# A helical minibinder against an SIS domain-containing protein

The surface covered by the binder lay mainly along one helix of an SIS domain-containing protein from Alphaproteobacteria, where nonpolar side chains sat among charged ones. A neighbouring helix and a loop extended the site. All structures and changes in binding described here were computed, not measured.

Target sequence: MTGDLMRSNSVAEMQATVENYFAELARLPDQTVVTGRDGAEMTMAELFPIMCERFARHRDGAGKLMFVGNGASASIASHMALDFSKNGKVPALAFNDAAALTALSNDEGYDQVFAKQIEYFAAEGDLLVAISSSGNSENIIKAVLAARAKNCDVLTLSGLGAKNQLRQMGDYNMFVPSGEYGFVEVVHGGLIHALLDIFMGWSAQSGLWNKSDVKPLQERGVA

Starting binder, 64 residues: MNKTVAEVSAKFLLDRATNPDDIKELRDALDELDKIPADPKYAGEFEPIYRRIIAVYQARTARR

Predicted complex (target, then binder):
Amino acid sequence: MTGDLMRSNSVAEMQATVENYFAELARLPDQTVVTGRDGAEMTMAELFPIMCERFARHRDGAGKLMFVGNGASASIASHMALDFSKNGKVPALAFNDAAALTALSNDEGYDQVFAKQIEYFAAEGDLLVAISSSGNSENIIKAVLAARAKNCDVLTLSGLGAKNQLRQMGDYNMFVPSGEYGFVEVVHGGLIHALLDIFMGWSAQSGLWNKSDVKPLQERGVA
Amino acid sequence: MNKTVAEVSAKFLLDRATNPDDIKELRDALDELDKIPADPKYAGEFEPIYRRIIAVYQARTARR
């Protein structure tokens, strides 16, 4: 499809375009490639229990999550730090305070804006969740190095190019195989939200909140 | 962690290094890593090398 919507000939063509967009988006979570501590591929069904056990340890004991990302990934970081803390009772931070970003960018360079805050706030055993659509953003890669210097574990989320640097740097890595920033960004948010929701007890039979008139989707096997 | 994490970290730092001592340390670390098989049973062999790589990062940051 071209970028000129004023040349669309019919509502049916636009309906098909919209349907195709969301069909492609919906396939990406299943296509996400996970790698683990030994560098081998693993399934989300193997990753999610590992992450949930860690979240429980932080909720019930010591340690915290730290989220970093640029742009849309900064929005994901801030929102999910709140949701993990508020809903999951898992201590979590993001490093998006505007005063911190401007001061650190001015004094240390933009490549250091997350790494310096990790230096200040990270403790041994914390988990860094590093989010980069390209997987090559220097301030995110330096955040990973700073977390490693503090003896933190690392979960990475990346996309676009299969050989990106960030994908190779975590204890666990989730790679969304799409060249579209919009798809990668939405799926990254969905993956992190799914980690929290499933940790909190979401299931296809019950959902999590069930506060809407809309019934939970329980028909995956009939499609 | 795995051997690849150490290798990628060292290469990232080496590509941006200007201090001769850092360059030597990172090259030495990569040479040592190259001698260790990727097989997980050798994980204890590359962890000390990875700590040396991260120490270069810390030293560079402290000098700034």
């Amino acid at each position: 499809m071209t970028g000129d919507l004023m040349r669309s000939n019919s509502v049916a063509e636009m309906q098909a375009t919209v349907e195709n967009y969301f069909a492609e988006l919906a396939r990406l979570p299943d296509q996400t490639v996970v790698t683990g501590r030994d560098g081998a591929e693993m399934t989300m069904a193997e990753l999610f229990p590992i992450m949930c056990e860690r979240f429980a340890r932080h909720r019930d004991g010591a340690g915290k999550l730290m989220f970093v990302g640029n742009g849309a990934s900064a929005s994901i970081a801030s929102h999910m730090a709140l949701d993990f803390s508020k809903n999951g009772k898992v201590p979590a931070l993001a490093f998006n305070d505007a005063a911190a970003l401007t001061a650190l960018s001015n004094d240390e360079g933009y490549d250091q804006v997350f790494a310096k805050q990790i230096e200040y706030f990270a403790a041994e055993g914390d988990l860094l969740v590093a989010i980069s659509s390209s997987g090559n953003s220097e301030n995110i890669i330096k955040a990973v190095l700073a977390a490693r210097a503090k003896n933190c574990d690392v979960l990475t989320l990346s996309g676009l190019g299969a050989k990106n640097q960030l994908r190779q740097m975590g204890d666990y890595n989730m790679f969304v195989p799409s060249g579209e920033y919009g798809f990668v960004e939405v799926v990254h948010g969905g993956l992190i939200h799914a980690l929290l929701d499933i940790f909190m007890g979401w299931s296809a039979q019950s959902g999590l909140w069930n506060k809407s008139d809309v019934k939970p989707l329980q028909e995956r096997g009939v499609a | 962690m795995n051997k690849t994490v150490a290798e990628v970290s060292a290469k990232f730092l080496l590509d941006r290094a200007t201090n001769p001592d850092d360059i030597k340390e990172l090259r030495d670390a990569l040479d040592e890593l190259d001698k260790i098989p990727a097989d997980p049973k050798y994980a204890g062999e590359f962890e000390p090398i990875y700590r040396r790589i991260i120490a270069v990062y810390q030293a560079r940051t402290a000098r700034r």

The main target helix ran through Glu138 to Ala149, its neighbour carried Gln168 and Met169, and the loop supplied Arg37 and Asp38. The binder met them chiefly with its first and third helices. Each candidate was made from, and compared with, the best design at that point, called the parent.

## The face around the target's Arg148 and Met169

The candidate with Val5Phe, Ile54Arg and Gln58Met looked like a far worse binder than the parent in the prediction. The binder's Val5 had rested on the target's Met169, Ile54 on Arg148 and Ala149, and Gln58 on Ala149. No reliable complex emerged. Crowding by phenylalanine and repulsion between the new arginine and Arg148 were plausible but inseparable causes.

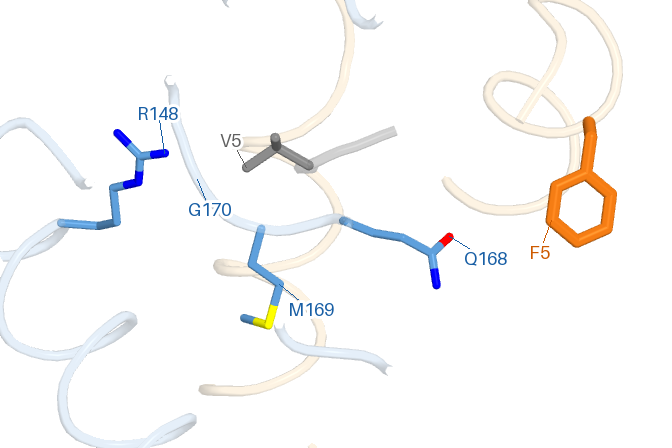
Val5Phe, overlaid on the parent's pose near the target's Arg148 and Met169, with the old side chain gray, the new one orange and target residues blue. These views use one predicted model apiece and draw its polar contacts as dashes; the text goes by what most predictions agree on, which may be fewer bonds.

As far as predicted binding went, Asp31Glu, Tyr50Asp and Tyr57Phe were together beneficial. The binder's Tyr50 had hydrogen-bonded to and lain against the target's Arg148; aspartate formed a salt bridge with it, and the binder's Ser9 gained a hydrogen bond to it. Phe57 kept tyrosine's contacts with the target's Leu145 and Ala146 and added Lys142, while position 31 stayed off the interface. Charge pairing or a less polar ring could explain the gain. This candidate became the parent.

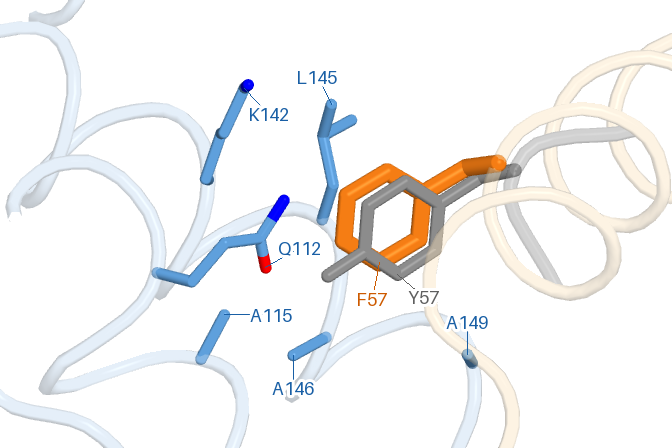
Tyr57Phe beside the target's Lys142, Leu145, Ala146 and Ala149.

Predicted affinity fell steeply with Leu13Pro, Ile54Thr and Thr61Ser. The binder's Leu13 had touched the target's Leu145, Ile54 had covered Arg148 and Ala149, and Thr61 had made a backbone hydrogen bond with Lys116. The candidate could not be placed with confidence. Proline, which lacks the amide hydrogen a helix needs, was a natural suspect, though threonine also offered less nonpolar surface.

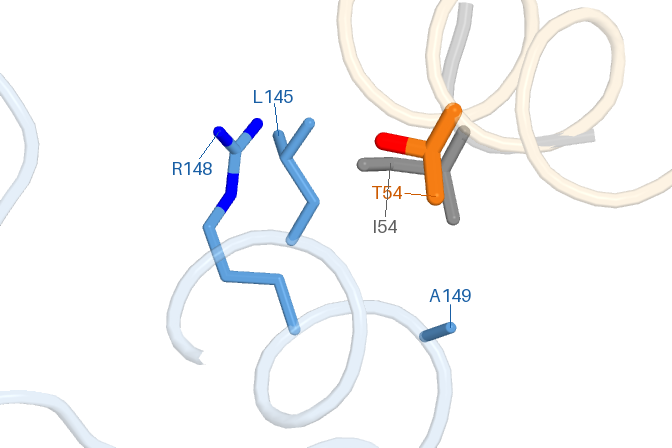
Ile54Thr, overlaid on the parent's pose by the target's Leu145, Arg148 and Ala149.

Val5Gln, Tyr42Asn and Gln58Leu pushed modelled binding upward. The binder's Val5 had made only packing contacts, with the target's Arg148 and Met169. Glutamine stayed against Met169 and hydrogen-bonded to the backbone of Met169 and Gly170, a good use for an amide on a flexible arm. Leu58 gave the target's Ala149 a nonpolar partner, the binder's Ile54 reached Leu145, and position 42 had no lasting contact. The shares of the gain were unknown, and all three substitutions were carried forward.

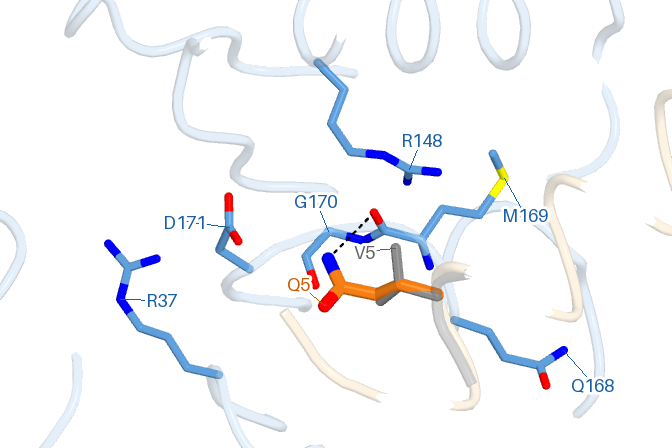
Val5Gln near the target's Arg148, Met169 and Gly170.

## The rim and the binder's outer surface

The expected effect of Thr4Gln was that binding became neither stronger nor weaker. The binder's threonine had leaned on the target's Gln168, and glutamine added a hydrogen bond to that contact. Such a bond may do little more than replace one to water. Thr4 stayed.

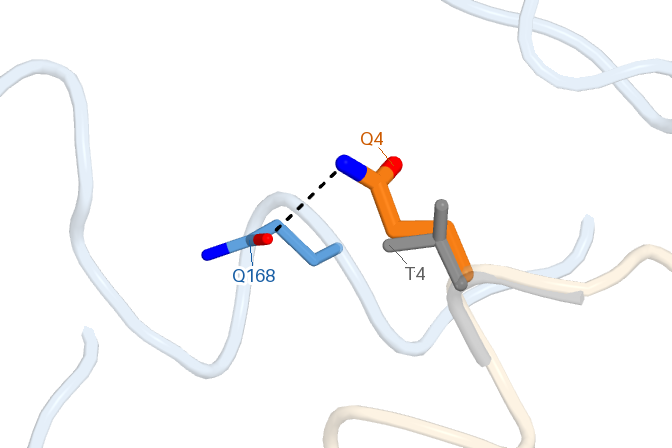
Thr4Gln next to the target's Gln168.

Arg60Met registered as a rise in computed affinity. Neither side chain at this position in the binder's third helix touched the target consistently, so the contacts did not explain the result. The candidate became the new parent.

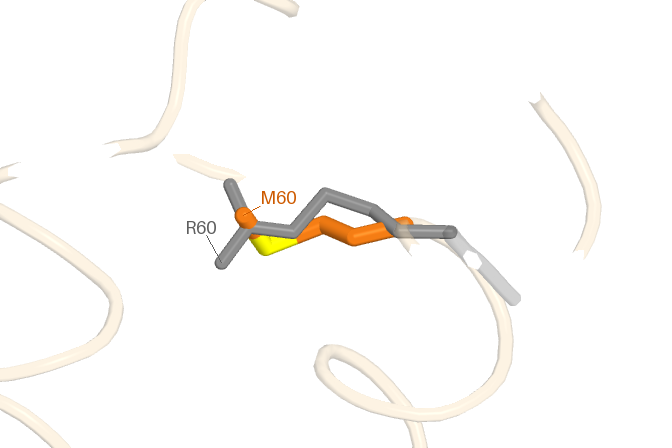
Arg60Met, with no target residue near enough to be drawn.

## The first helix of the binder

The candidate combining Val8Thr, Phe12Leu and Arg51Glu was modelled as a much poorer binder than the parent. The binder's Phe12 had spanned the target's Glu138, Ile141, Lys142 and Leu145; leucine kept only Ile141 of these and met Gln165 and Met169 instead. Thr8 hydrogen-bonded to the target's Gln168 but gave up valine's contact with Gln165, and Glu51 lost arginine's hydrogen bond to the Arg148 backbone. Losing the broad ring probably mattered, although it was not tested alone.

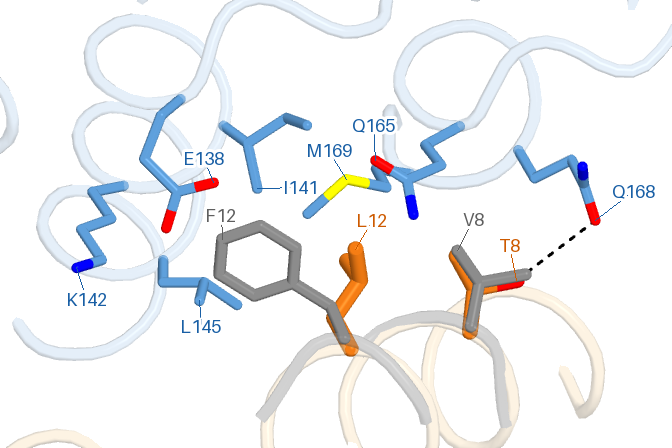
Phe12Leu and Val8Thr among the target's Ile141, Lys142, Leu145, Gln168 and Met169.

For predicted binding, Ser9Ala, Ala29Leu and Leu58Glu were strongly detrimental. Without a hydroxyl, the binder's position 9 lost its hydrogen bond to the target's Arg148 and only grazed Leu145. Glu58 put a charge against the target's nonpolar Ala149, while position 29 remained out of contact. The binder also lost the Asp50 salt bridge, the bond from Gln5 to Met169 and the contact of Pro40 with the target's Asp38, suggesting a wider disturbance.

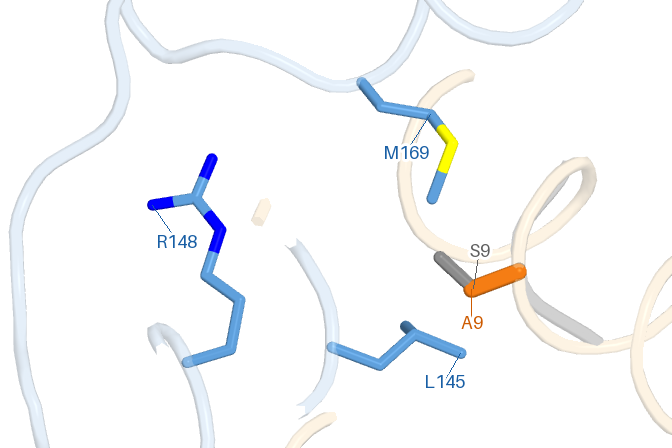
Ser9Ala near the target's Leu145, Arg148 and Met169.

Predicted affinity went down with Ala6Leu. Like alanine, leucine at this binder position only brushed the target's Arg148. The extra bulk bought no new interaction, and the contacts gave no clear reason for the loss.

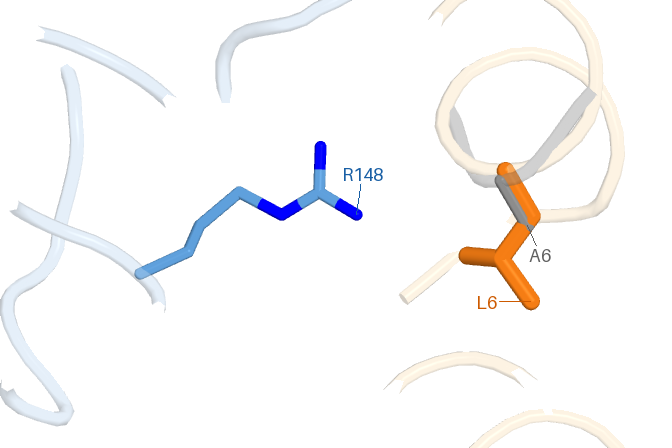
Ala6Leu beside the target's Arg148.

## The binder's tail and the central patch

Arg64Lys left modelled binding essentially where it was. Lysine at the binder's terminus kept the hydrogen bond to the backbone of the target's Glu108 and the salt bridge with Asp111, losing the contact with Gln112. Both side chains lay near the like charge of the target's Lys142. Either cation seemed adequate, and Arg64 remained.

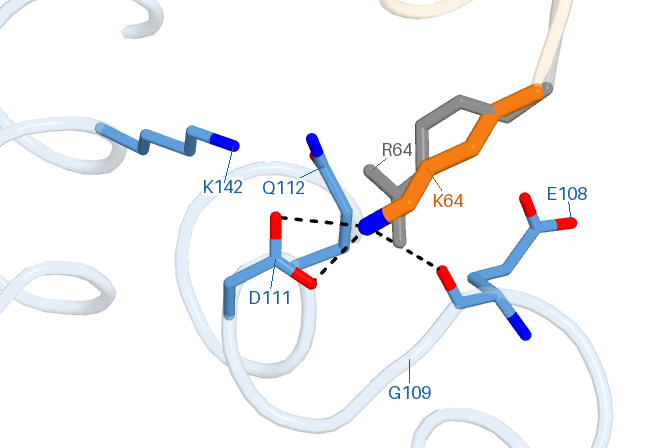
Arg64Lys with the target's Glu108, Asp111, Gln112 and Lys142.

The combined effect of Gln5His, Phe12Val and Asp50Trp was predicted to be far weaker binding. The binder gave up the glutamine that reached the target's backbone at Met169 and Gly170, the ring lying over Ile141 and Leu145, and the charge paired with Arg148. No dependable pose was found, and any of these losses could have contributed.

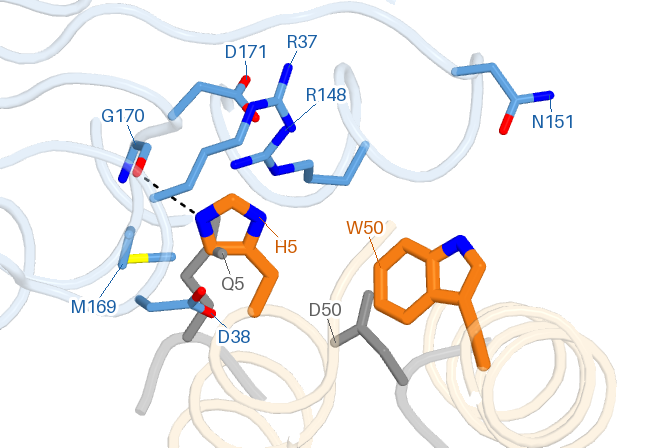
Gln5His and Asp50Trp near the target's Arg148, Met169 and Gly170.

Ile54Val came out level with the parent in computed affinity. The binder's isoleucine had touched the target's Leu145, Arg148 and Ala149, whereas valine, one carbon smaller, reached only Ala149. The lost contacts apparently contributed little, but with no gain Ile54 was retained.

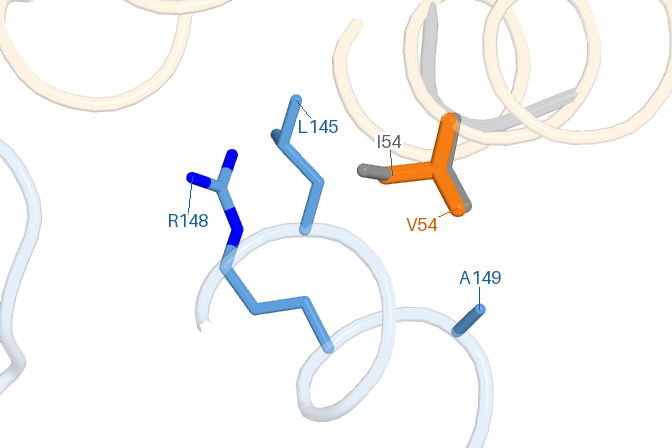
Ile54Val facing the target's Leu145, Arg148 and Ala149.

## The amino-terminal end of the binder

The Ala6Gln candidate looked, in the model, like a far worse binder than the parent. Glutamine scarcely met the target's Arg148, just as alanine had, but the binder's Met1 now lay against that arginine and Pro40 left the target's Asp38. Since nonpolar leucine and polar glutamine both fared poorly, size seemed a likelier problem than polarity, though the direct contacts did not show why.

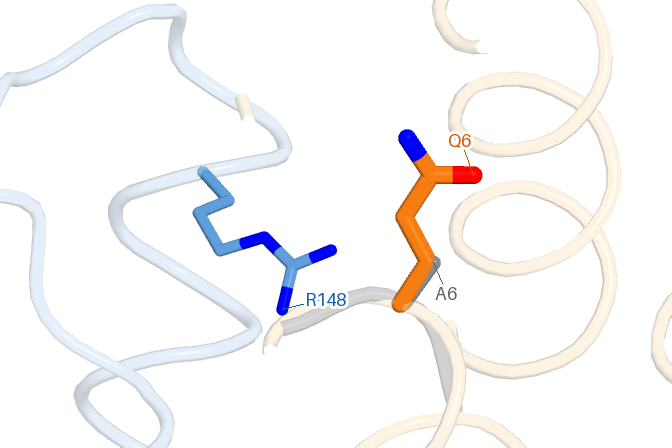
Ala6Gln beside the target's Arg148.

Asn2Lys, Asp50Ala and Leu58Lys were severely detrimental to predicted binding. The binder's Asn2 had hydrogen-bonded to the backbone of the target's Arg37 and touched Asp38, Asp50 had paired with Arg148, and Leu58 had covered Ala149. The complex could no longer be modelled reliably. Removing an acid and adding lysines may have suited a surface bearing Arg37 and Arg148 poorly.

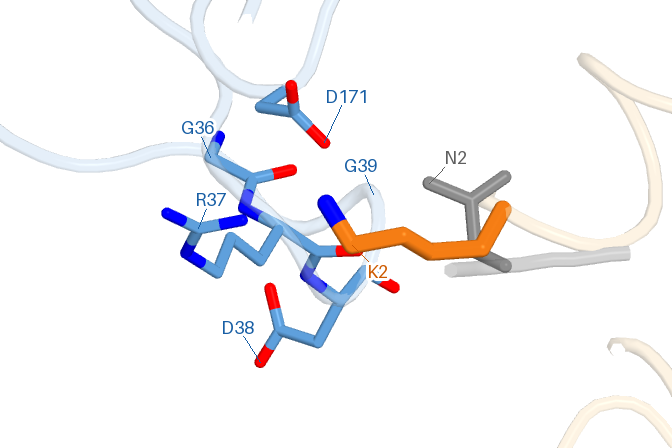
Asn2Lys, overlaid on the parent's pose near the target's Arg37 and Asp38.

## The third helix of the binder

Predicted affinity dropped sharply with Phe57Ile. The binder's ring had lain across the target's Lys142, Leu145 and Ala146, but isoleucine reached only Leu145. Elsewhere the binder's Val8, Arg16 and Ile54 lost packing against the target's Gln165, Glu138 and Leu145, respectively, and Arg16 came near the like-charged Lys142. Nonpolar character was apparently insufficient without the ring's reach and flat shape.

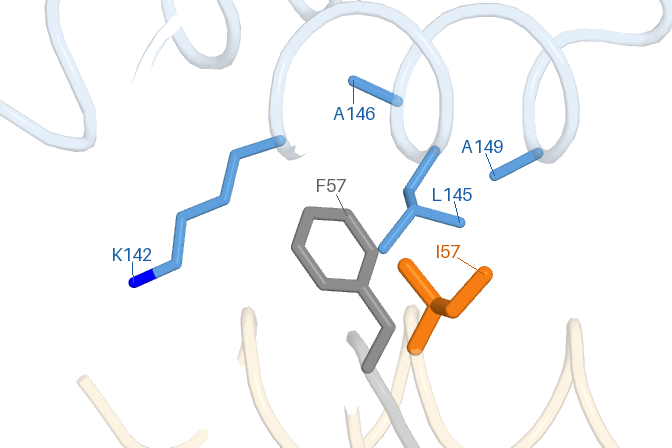
Phe57Ile against the target's Lys142, Leu145, Ala146 and Ala149.

Thr61Asp moved computed binding in neither direction. The binder's threonine had only skimmed the target's Gln112. Aspartate hydrogen-bonded to it and formed a salt bridge with the target's Lys116, but also approached Glu108 and Glu119. Attraction and repulsion may have cancelled, and Thr61 was kept.

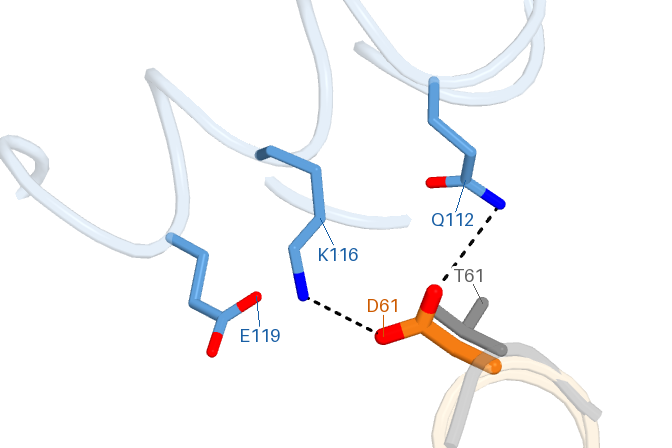
Thr61Asp among the target's Gln112, Lys116 and Glu119.

## The interface as a whole

The best design was the Arg60Met candidate, which also carried Val5Gln, Asp31Glu, Tyr42Asn, Tyr50Asp, Tyr57Phe and Gln58Leu. It had a confidently modelled interface and was predicted to bind far better than the starting design.

Final sequence: MNKTQAEVSAKFLLDRATNPDDIKELRDALEELDKIPADPKNAGEFEPIDRRIIAVFLAMTARR

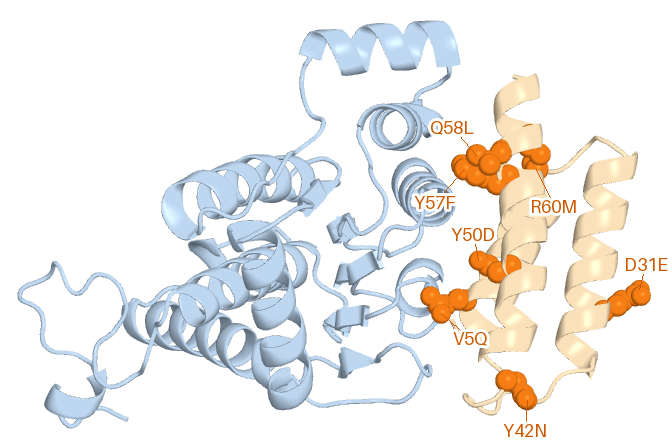
The final complex, with the target pale blue, the binder pale orange and side chains that differ from the start as orange spheres.

The predictions favored aromatic rings at binder positions 12 and 57, covering the target's Leu145 and its neighbours, though only position 57 was tested alone. Around them, the favored design placed aliphatic side chains at 8, 13, 54 and 58, with valine also tolerated at 54. It met the target's Arg148 with an acid at 50, a hydroxyl at 9 and a backbone hydrogen bond from Arg51. Amides at 2 and 5 bonded to the target's backbone, and cations at 16 and 64 paired with its Glu138 and Asp111. Most of these preferences rested on grouped substitutions or modelled contacts alone. Methionine was favored over arginine at 60, for no visible reason.

The clearest things to avoid were isoleucine in place of the ring at 57 and larger side chains in place of Ala6. Proline at 13, a charge at 58 and loss of the acid at 50 appeared only in combinations predicted to bind much worse. Extra polar bonds at positions 4 and 61 brought no predicted benefit.